# Tuning a minibinder against an ABM domain-containing protein

The target, an ABM domain-containing protein from Paracoccaceae: MTITQKAKTLAAATALALTGAAATAGSTEIDLTYVWTAKPGMEQQLIATYDQVGGVLEANEPGLLVYEIAVSETGHQLVIREVFEDGQALGYHLSETAAKFFPQISQIATPGPFIFRGDVPEELKQAAYAMDMGAIFTGDWDGFSR

The starting binder, 70 residues long: DEERRRLLNYLAVFLGYMQIGMAAQALDLSDPEDRARFRRESEAVIEANRPELSPEGIEKLRAYVRELLA

This is the structural model for those sequences.
Amino acid sequence: MTITQKAKTLAAATALALTGAAATAGSTEIDLTYVWTAKPGMEQQLIATYDQVGGVLEANEPGLLVYEIAVSETGHQLVIREVFEDGQALGYHLSETAAKFFPQISQIATPGPFIFRGDVPEELKQAAYAMDMGAIFTGDWDGFSR
Amino acid sequence: DEERRRLLNYLAVFLGYMQIGMAAQALDLSDPEDRARFRRESEAVIEANRPELSPEGIEKLRAYVRELLA
């Protein structure tokens, strides 16, 4: 992450505190939830690979704000949640980490769906169009919280 | 603008890694003929994406090629 991206992130966070909901973290954050379905017999190998991925993400991607991973109750799927501070952080993730691991993981698992919440830059959507990964891009989510 | 150019570079690096990585998986890099083909195909990938690639992006892809051939 560049000094300029860090400054923009800090300014956005400050503006969020000063301007309220209109400049909230939701306006720049990208919340991605996705699934890898292990090929038969590859479940443990998939889990082991994501242990390595998680270490690389934690060490190298300060713009990745949240990384959560769970194995499905059947054991056949990994479900991953990644929250990026903005589109630049997503782009960095694609170029530095995802690209290096995706071909390896595809040999032992099937990707999809990849559900993107937030304003994903159009340029980066081209990565999903180039891959057959079941990408779903959403805008604002409606609902409530208690 | 600068943000758009940076995003285009990230995309080009991503696509380059994917294409180079898949080419390596499709070839037998212990075979000298396949190694030569891999070098040519990898440079073609880099050249096809050059308008969007920063100098750092180009070096990342070339370093990846060297790593795969090591």
């Amino acid at each position: 992450m560049t000094i300029t991206q860090k400054a923009k992130t800090l300014a956005a966070a400050t503006a969020l505190a000063l301007t309220g909901a209109a400049a909230t973290a939701g306006s720049t954050e990208i919340d991605l939830t996705y699934v890898w379905t292990a090929k038969p017999g590859m479940e443990q190998q998939l889990i082991a690979t994501y242990d390595q991925v998680g270490g690389v993400l934690e060490a190298n991607e300060p713009g990745l704000l949240v990384y959560e991973i769970a194995v499905s109750e059947t054991g056949h799927q990994l479900v991953i949640r990644e929250v990026f501070e903005d589109g630049q952080a997503l782009g960095y993730h694609l170029s530095e980490t995802a690209a290096k691991f995706f071909p390896q993981i595809s040999q032992i698992a099937t990707p999809g769906p990849f559900i993107f919440r937030g304003d994903v830059p159009e340029e980066l959507k081209q990565a999903a169009y180039a891959m057959d990964m079941g990408a779903i891009f959403t805008g604002d989510w409606d609902g409530f919280s208690r | 603008d600068e943000e758009r150019r940076r995003l285009l570079n990230y995309l080009a690096v991503f696509l380059g890694y994917m294409q180079i990585g898949m080419a390596a998986q499709a070839l037998d890099l212990s075979d000298p003929e396949d190694r030569a083909r891999f070098r040519r195909e990898s440079e073609a990938v880099i050249e096809a994406n050059r308008p969007e690639l920063s100098p750092e992006g180009i070096e990342k892809l070339r370093a990846y090629v060297r790593e795969l051939l090591a």

The site is mostly helical. One stretch of the target runs from G87 to Q107 and includes the charged E96 and K100, and another runs from P121 to M133 and includes E123, A127 and M131. The binder meets the site mainly with helix 1, while K60 on its helix 3 forms a salt bridge with target E96.

All structures and binding outcomes here are computational predictions, not experimental observations. Each trial is compared with the parent sequence, meaning the best design up to that point.

## 1. L7Y+Y17Q

What happens when L7Y+Y17Q is made in binder helix 1? Predicted affinity is about the same, so the parent sequence stays. Y7 keeps leucine's contacts with target Q88, P121, E123 and L124, reaches G87 and hydrogen-bonds to Q88. Q17 stays against target A99 and K100 and adds a hydrogen bond to the S95 backbone. Binder Y64 and E67 also engage target K100, but binder E3 and Y10 lose contacts with Q88 and S95, respectively. Gains and losses may cancel.

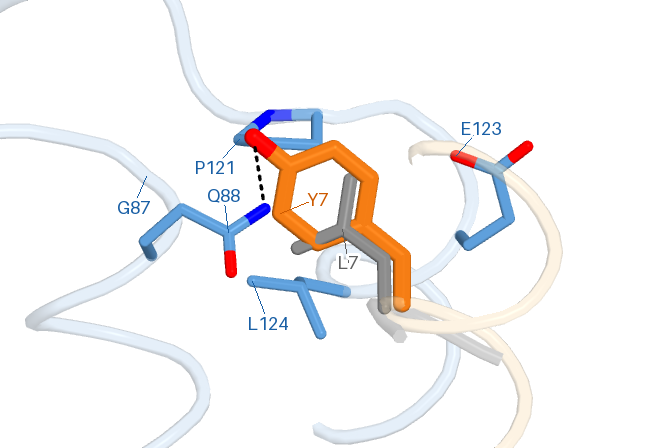
L7Y beside target Q88, P121, E123 and L124, with the old side chain gray, the new one orange and target residues blue. Each close-up shows one of several predicted models, with close polar atoms joined by dashes; the description keeps to bonds found in a majority of the models.

## 2. R4Y+Y10V

How does the binder fare with R4Y+Y10V, both in helix 1? It ranks far lower, and no reliable bound arrangement emerges. In the parent sequence, R4 forms a salt bridge with target E123, and the Y10 ring lies against target G91, Y92 and S95. Tyrosine cannot supply arginine's charge, and valine is probably too short to replace the ring, but this trial cannot separate the two effects.

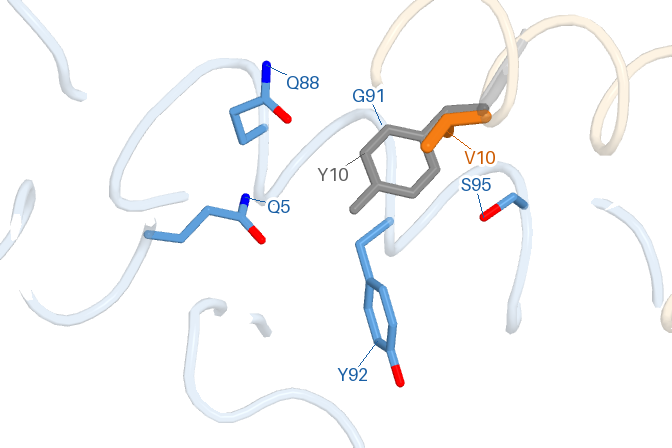
Y10V, overlaid on the parent's pose, near target G91, Y92 and S95.

## 3. L7Q+K60N

What follows from L7Q+K60N, in helices 1 and 3? The variant is expected to be a far weaker binder, and its placement is uncertain. Polar glutamine replaces a leucine nestled among target Q88, P121, E123 and L124, while neutral asparagine removes the charge that paired with target E96. Either loss could be responsible.

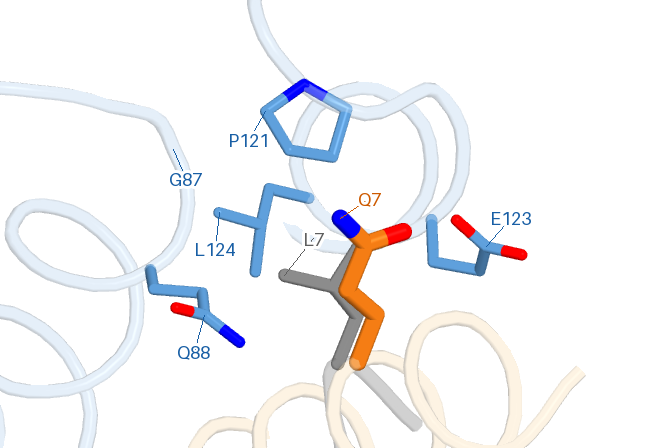
L7Q near target Q88, P121, E123 and L124.

## 4. L11A

What does L11A do in helix 1? It is predicted to improve binding and is carried forward. L11 rested against target Q126 and A127, whereas alanine only grazes E123, L124 and A127. Meanwhile, binder L15 gains contact with target A127 and M131. A smaller side chain may let the helix settle better against this part of the target.

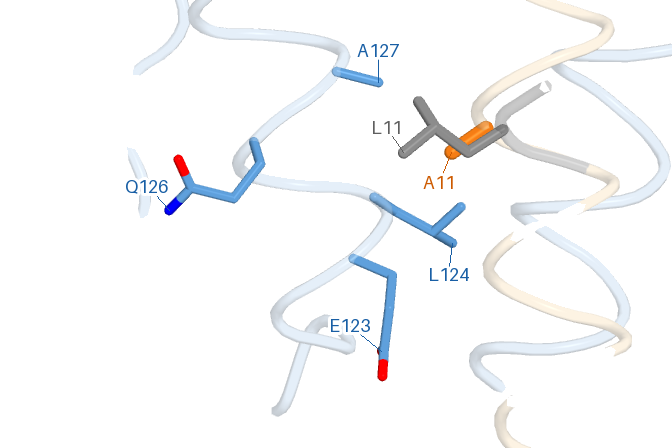
L11A facing target E123, L124, Q126 and A127.

## 5. R6L

How does R6L, early in helix 1, compare? It ranks about level with the parent sequence and is not kept. Arginine only brushed target Q88, and leucine sits more fully against it. Added nonpolar contact with this polar residue seems to be worth little.

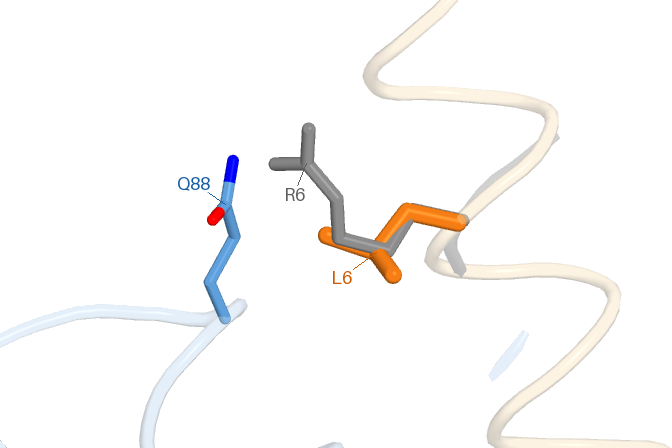
R6L beside target Q88.

## 6. G21L

What is the effect of G21L in helix 1? The variant is predicted to bind more weakly and is dropped. Leucine makes contact with target P103, which glycine scarcely reached, but binder Q25 no longer rests against target Q107. The extra bulk may hold this end of the helix away from the target.

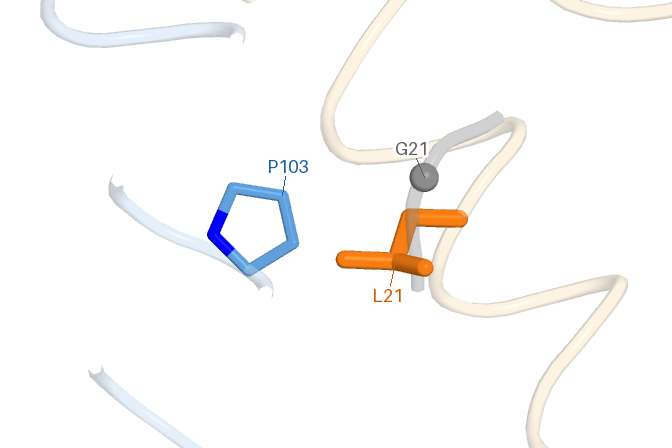
G21L beside target P103.

## 7. Q25N

Where does Q25N, farther along helix 1, leave the design? Predicted affinity is higher, and this becomes the parent sequence. Asparagine keeps glutamine's contact and hydrogen bond with target Q107 and adds a hydrogen bond to the P103 backbone. Binder A11 and M22 also gain contacts with target E123 and S106, respectively. The shorter side chain apparently positions its amide better.

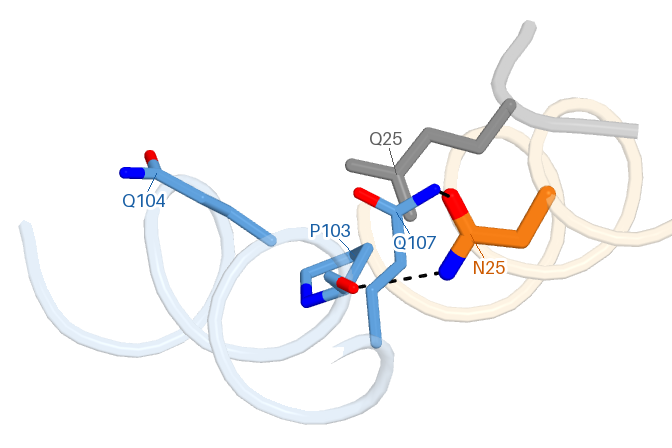
Q25N near target P103, Q104 and Q107.

## 8. Q19K

What comes of Q19K in helix 1? The variant ranks higher, and the change is kept. Glutamine hardly reached target M131, but lysine lies against it. Binder F14 also gains contact with M131, and binder Y17 with target S95. No new salt bridge appears, so lysine's long hydrocarbon stem may matter more than its charge.

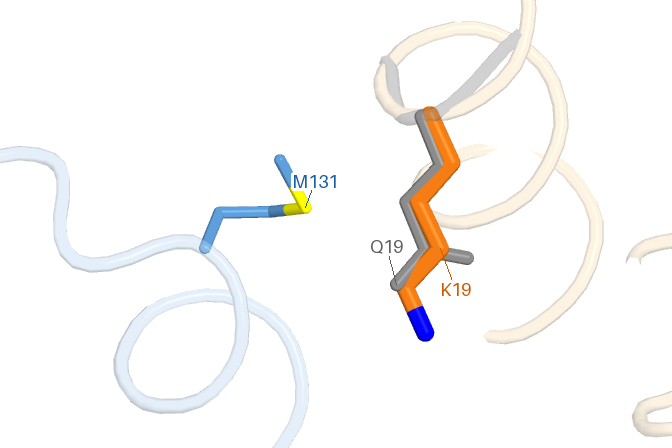
Q19K beside target M131.

## 9. L15V+Y17R

How does L15V+Y17R, in the middle of helix 1, turn out? The variant is predicted to bind more tightly and becomes the parent sequence. V15 preserves leucine's contacts with target A127 and M131. R17 keeps tyrosine's contacts with target A99 and K100, hydrogen-bonds to the S95 backbone and forms a salt bridge with E96, although it brings a positive charge close to K100.

Binder F14 now reaches target S95, while binder Y64 touches target K100 and binder E67 pairs with it. These additions plausibly outweigh the repulsion, but the pair of changes must share the credit.

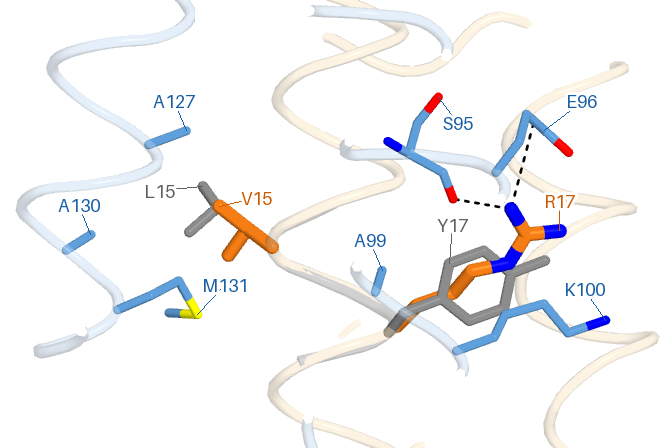
L15V+Y17R with target S95, E96, A99, K100, A127 and M131.

## 10. R17F

What happens with R17F in helix 1? It is predicted to impair binding, so arginine stays. Phenylalanine still touches target A99 and K100 but can form neither the S95 hydrogen bond nor the E96 salt bridge. Binder Y64 and E67 lose hold of target K100, and binder F14 trades target S95 for M133. This single change suggests that arginine's polar interactions are worth the nearby like charge.

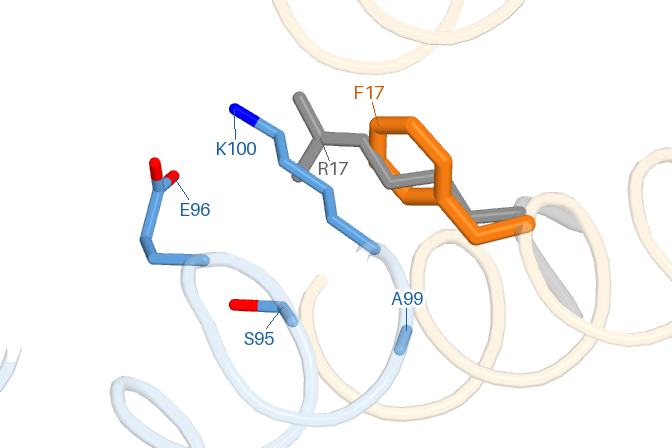
R17F near target S95, E96, A99 and K100.

## 11. R4Y+E67L

How does R4Y+E67L, in helices 1 and 3, compare? Predicted affinity is essentially unchanged, and the pair is not adopted. Y4 leans against target E123 in place of the salt bridge. L67 gives up the bridge to target K100 and finds no lasting partner, and binder Y64 also leaves K100. Neither bridge seems essential here. This makes Y10V the likelier cause of the drop in trial 2, although the parent sequence has since changed.

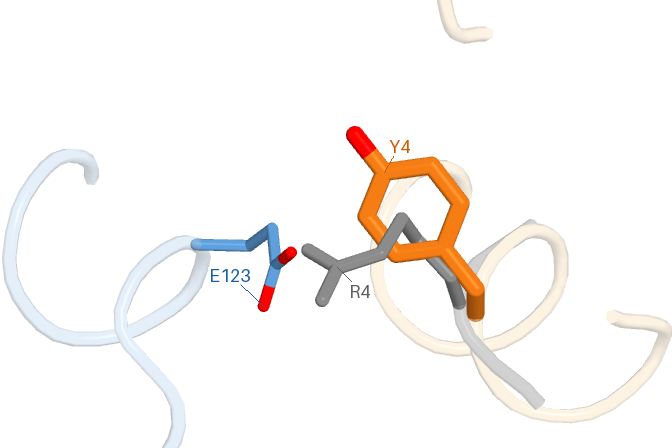
R4Y beside target E123.

## 12. F14W

What does F14W do at the center of helix 1? The variant ranks about the same, so phenylalanine remains. Tryptophan keeps the contacts with target L94, S95, A99, A127 and M131 and extends to L124, A128 and M133. However, binder L7 loses target L124, and binder K19 loses M131. The larger ring may simply take over surface its neighbors already covered.

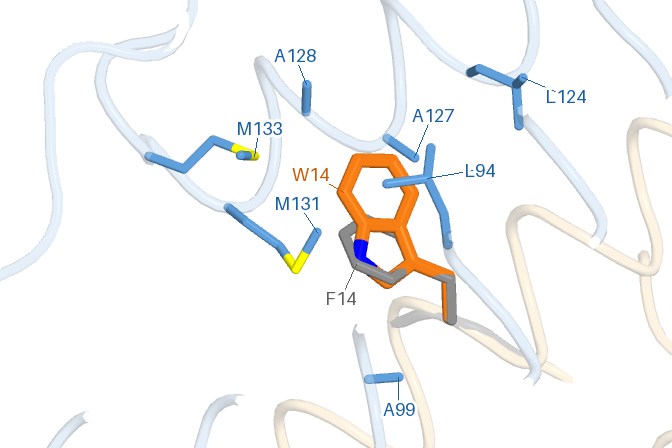
F14W among target L94, A99, L124, A127, A128, M131 and M133.

## 13. Y64L

What is the result of Y64L in helix 3? Predicted binding holds steady, and the parent sequence stands. Tyrosine lay against target K100, whereas leucine makes no consistent contact. Binder E67 loses its bridge to K100, and binder R6 loses a hydrogen bond it has by now formed with target Q88. These interactions appear dispensable.

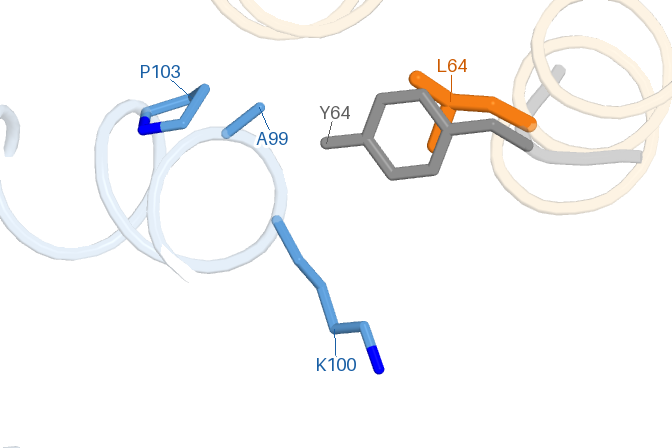
Y64L near target A99, K100 and P103.

## 14. E3L

How does E3L, at the start of helix 1, fare? It is expected to bind about as well and is not carried forward. A backbone hydrogen bond with target Q88 gives way to nonpolar contact, while binder L7 loses touch with Q88. As with R6L, offering this glutamine a leucine brings no net gain.

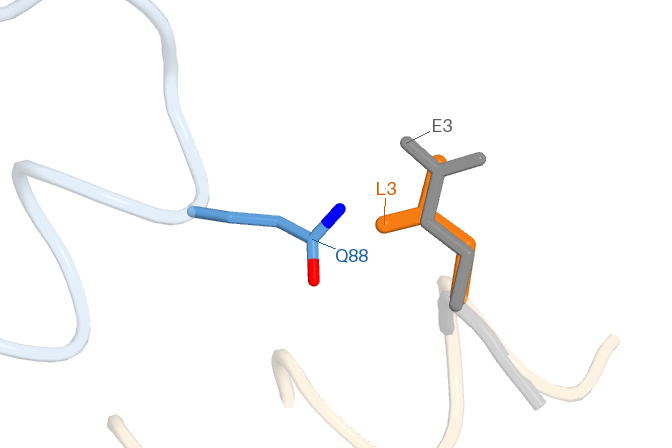
E3L beside target Q88.

## 15. F14Y+M18F

What follows from F14Y+M18F in helix 1? The pair ranks level with the parent sequence, which stays. Position 14 trades target A127 for F102, and position 18 trades target A99 for P103 and M133. Both still touch target M131, but binder V15 and K19 no longer do, and binder R6 loses its bond to target Q88. This hydrophobic patch seems to accept different rings without rewarding them.

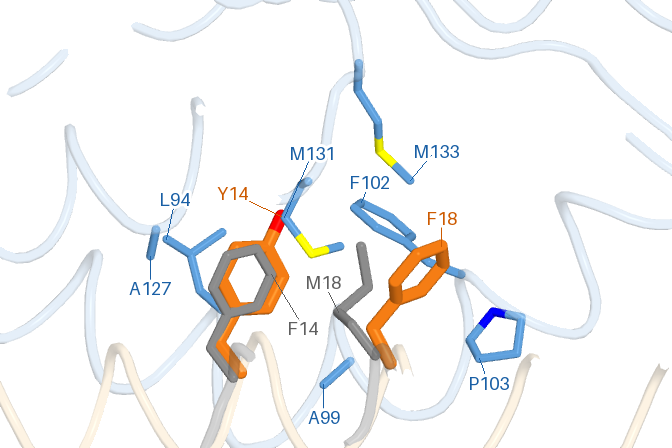
F14Y+M18F among target L94, A99, F102, P103, M131 and M133.

## 16. Y64R

What comes of Y64R in helix 3? There is no clear shift in predicted affinity, so tyrosine stays. Arginine replaces the ring's contact with target K100 with a hydrogen bond to its backbone. Binder E67 and R6 again lose their links to target K100 and Q88. Together with Y64L, this suggests a permissive position.

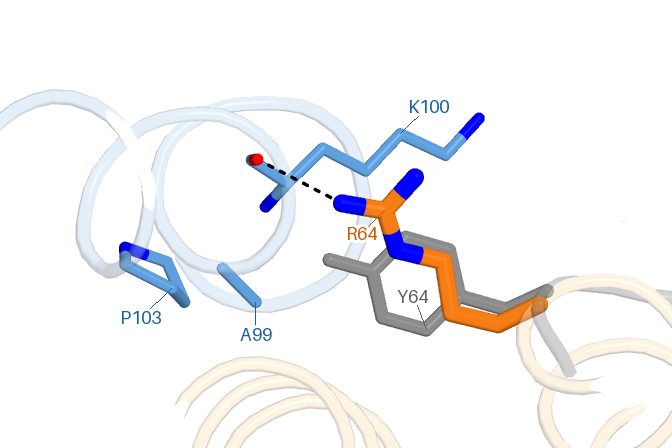
Y64R near target A99, K100 and P103.

## 17. A11F+R17I

Where does A11F+R17I, in helix 1, leave the binder? Predicted affinity is far lower, and the pair is dropped. F11 restores bulk against target Q126 and A127. I17 touches target A99 and K100 but forfeits the S95 hydrogen bond and E96 salt bridge. Binder F14 also loses target S95, and binder E67 its bridge to K100. Trials 4 and 10 suggest that both changes hurt, though their shares are unknown.

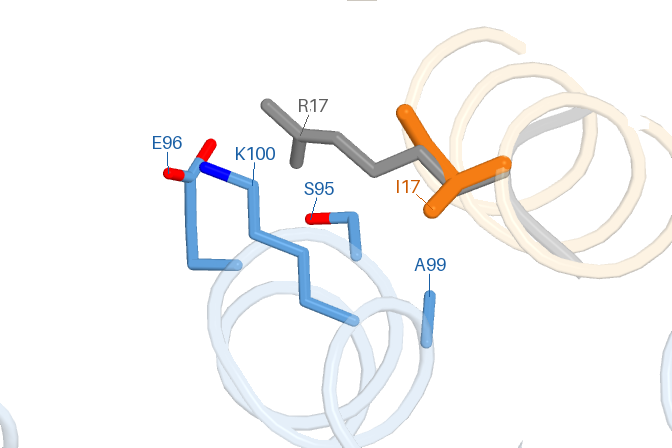
R17I near target S95, E96, A99 and K100.

## The resulting design

The best design comes from trial 9 and carries L11A+L15V+Y17R+Q19K+Q25N. It ranks far higher than the starting binder, and its interface is predicted with confidence.

Its sequence: DEERRRLLNYAAVFVGRMKIGMAANALDLSDPEDRARFRRESEAVIEANRPELSPEGIEKLRAYVRELLA

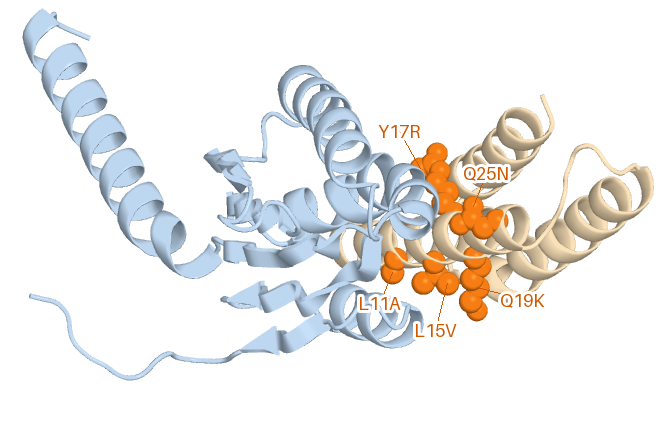
The final complex, with the target pale blue, the binder pale orange and side chains that differ from the start shown as orange spheres.

## What this target wants

The predictions favor a helix with a hydrophobic face. Binder L7 lies against target P121 and L124, Y10 against G91, Y92 and S95, and F14, V15 and M18 across the patch formed by L94, A99, F102, A127 and M131. Larger rings at 14 and 18 are tolerated but bring no predicted gain.

Around that face, they favor a small residue at binder position 11 and glycine over leucine at 21. They also favor arginine at 17 for target S95 and E96, lysine at 19 along target M131, and asparagine at 25 for target P103 and Q107. Binder positions 3, 4, 6, 64 and 67 appear more forgiving.

The predictions argue against bulk at 11 or 21 and against purely nonpolar residues at 17. Shrinking Y10, making L7 small and polar, or removing K60's charge also looks risky, though each was tried only alongside another change.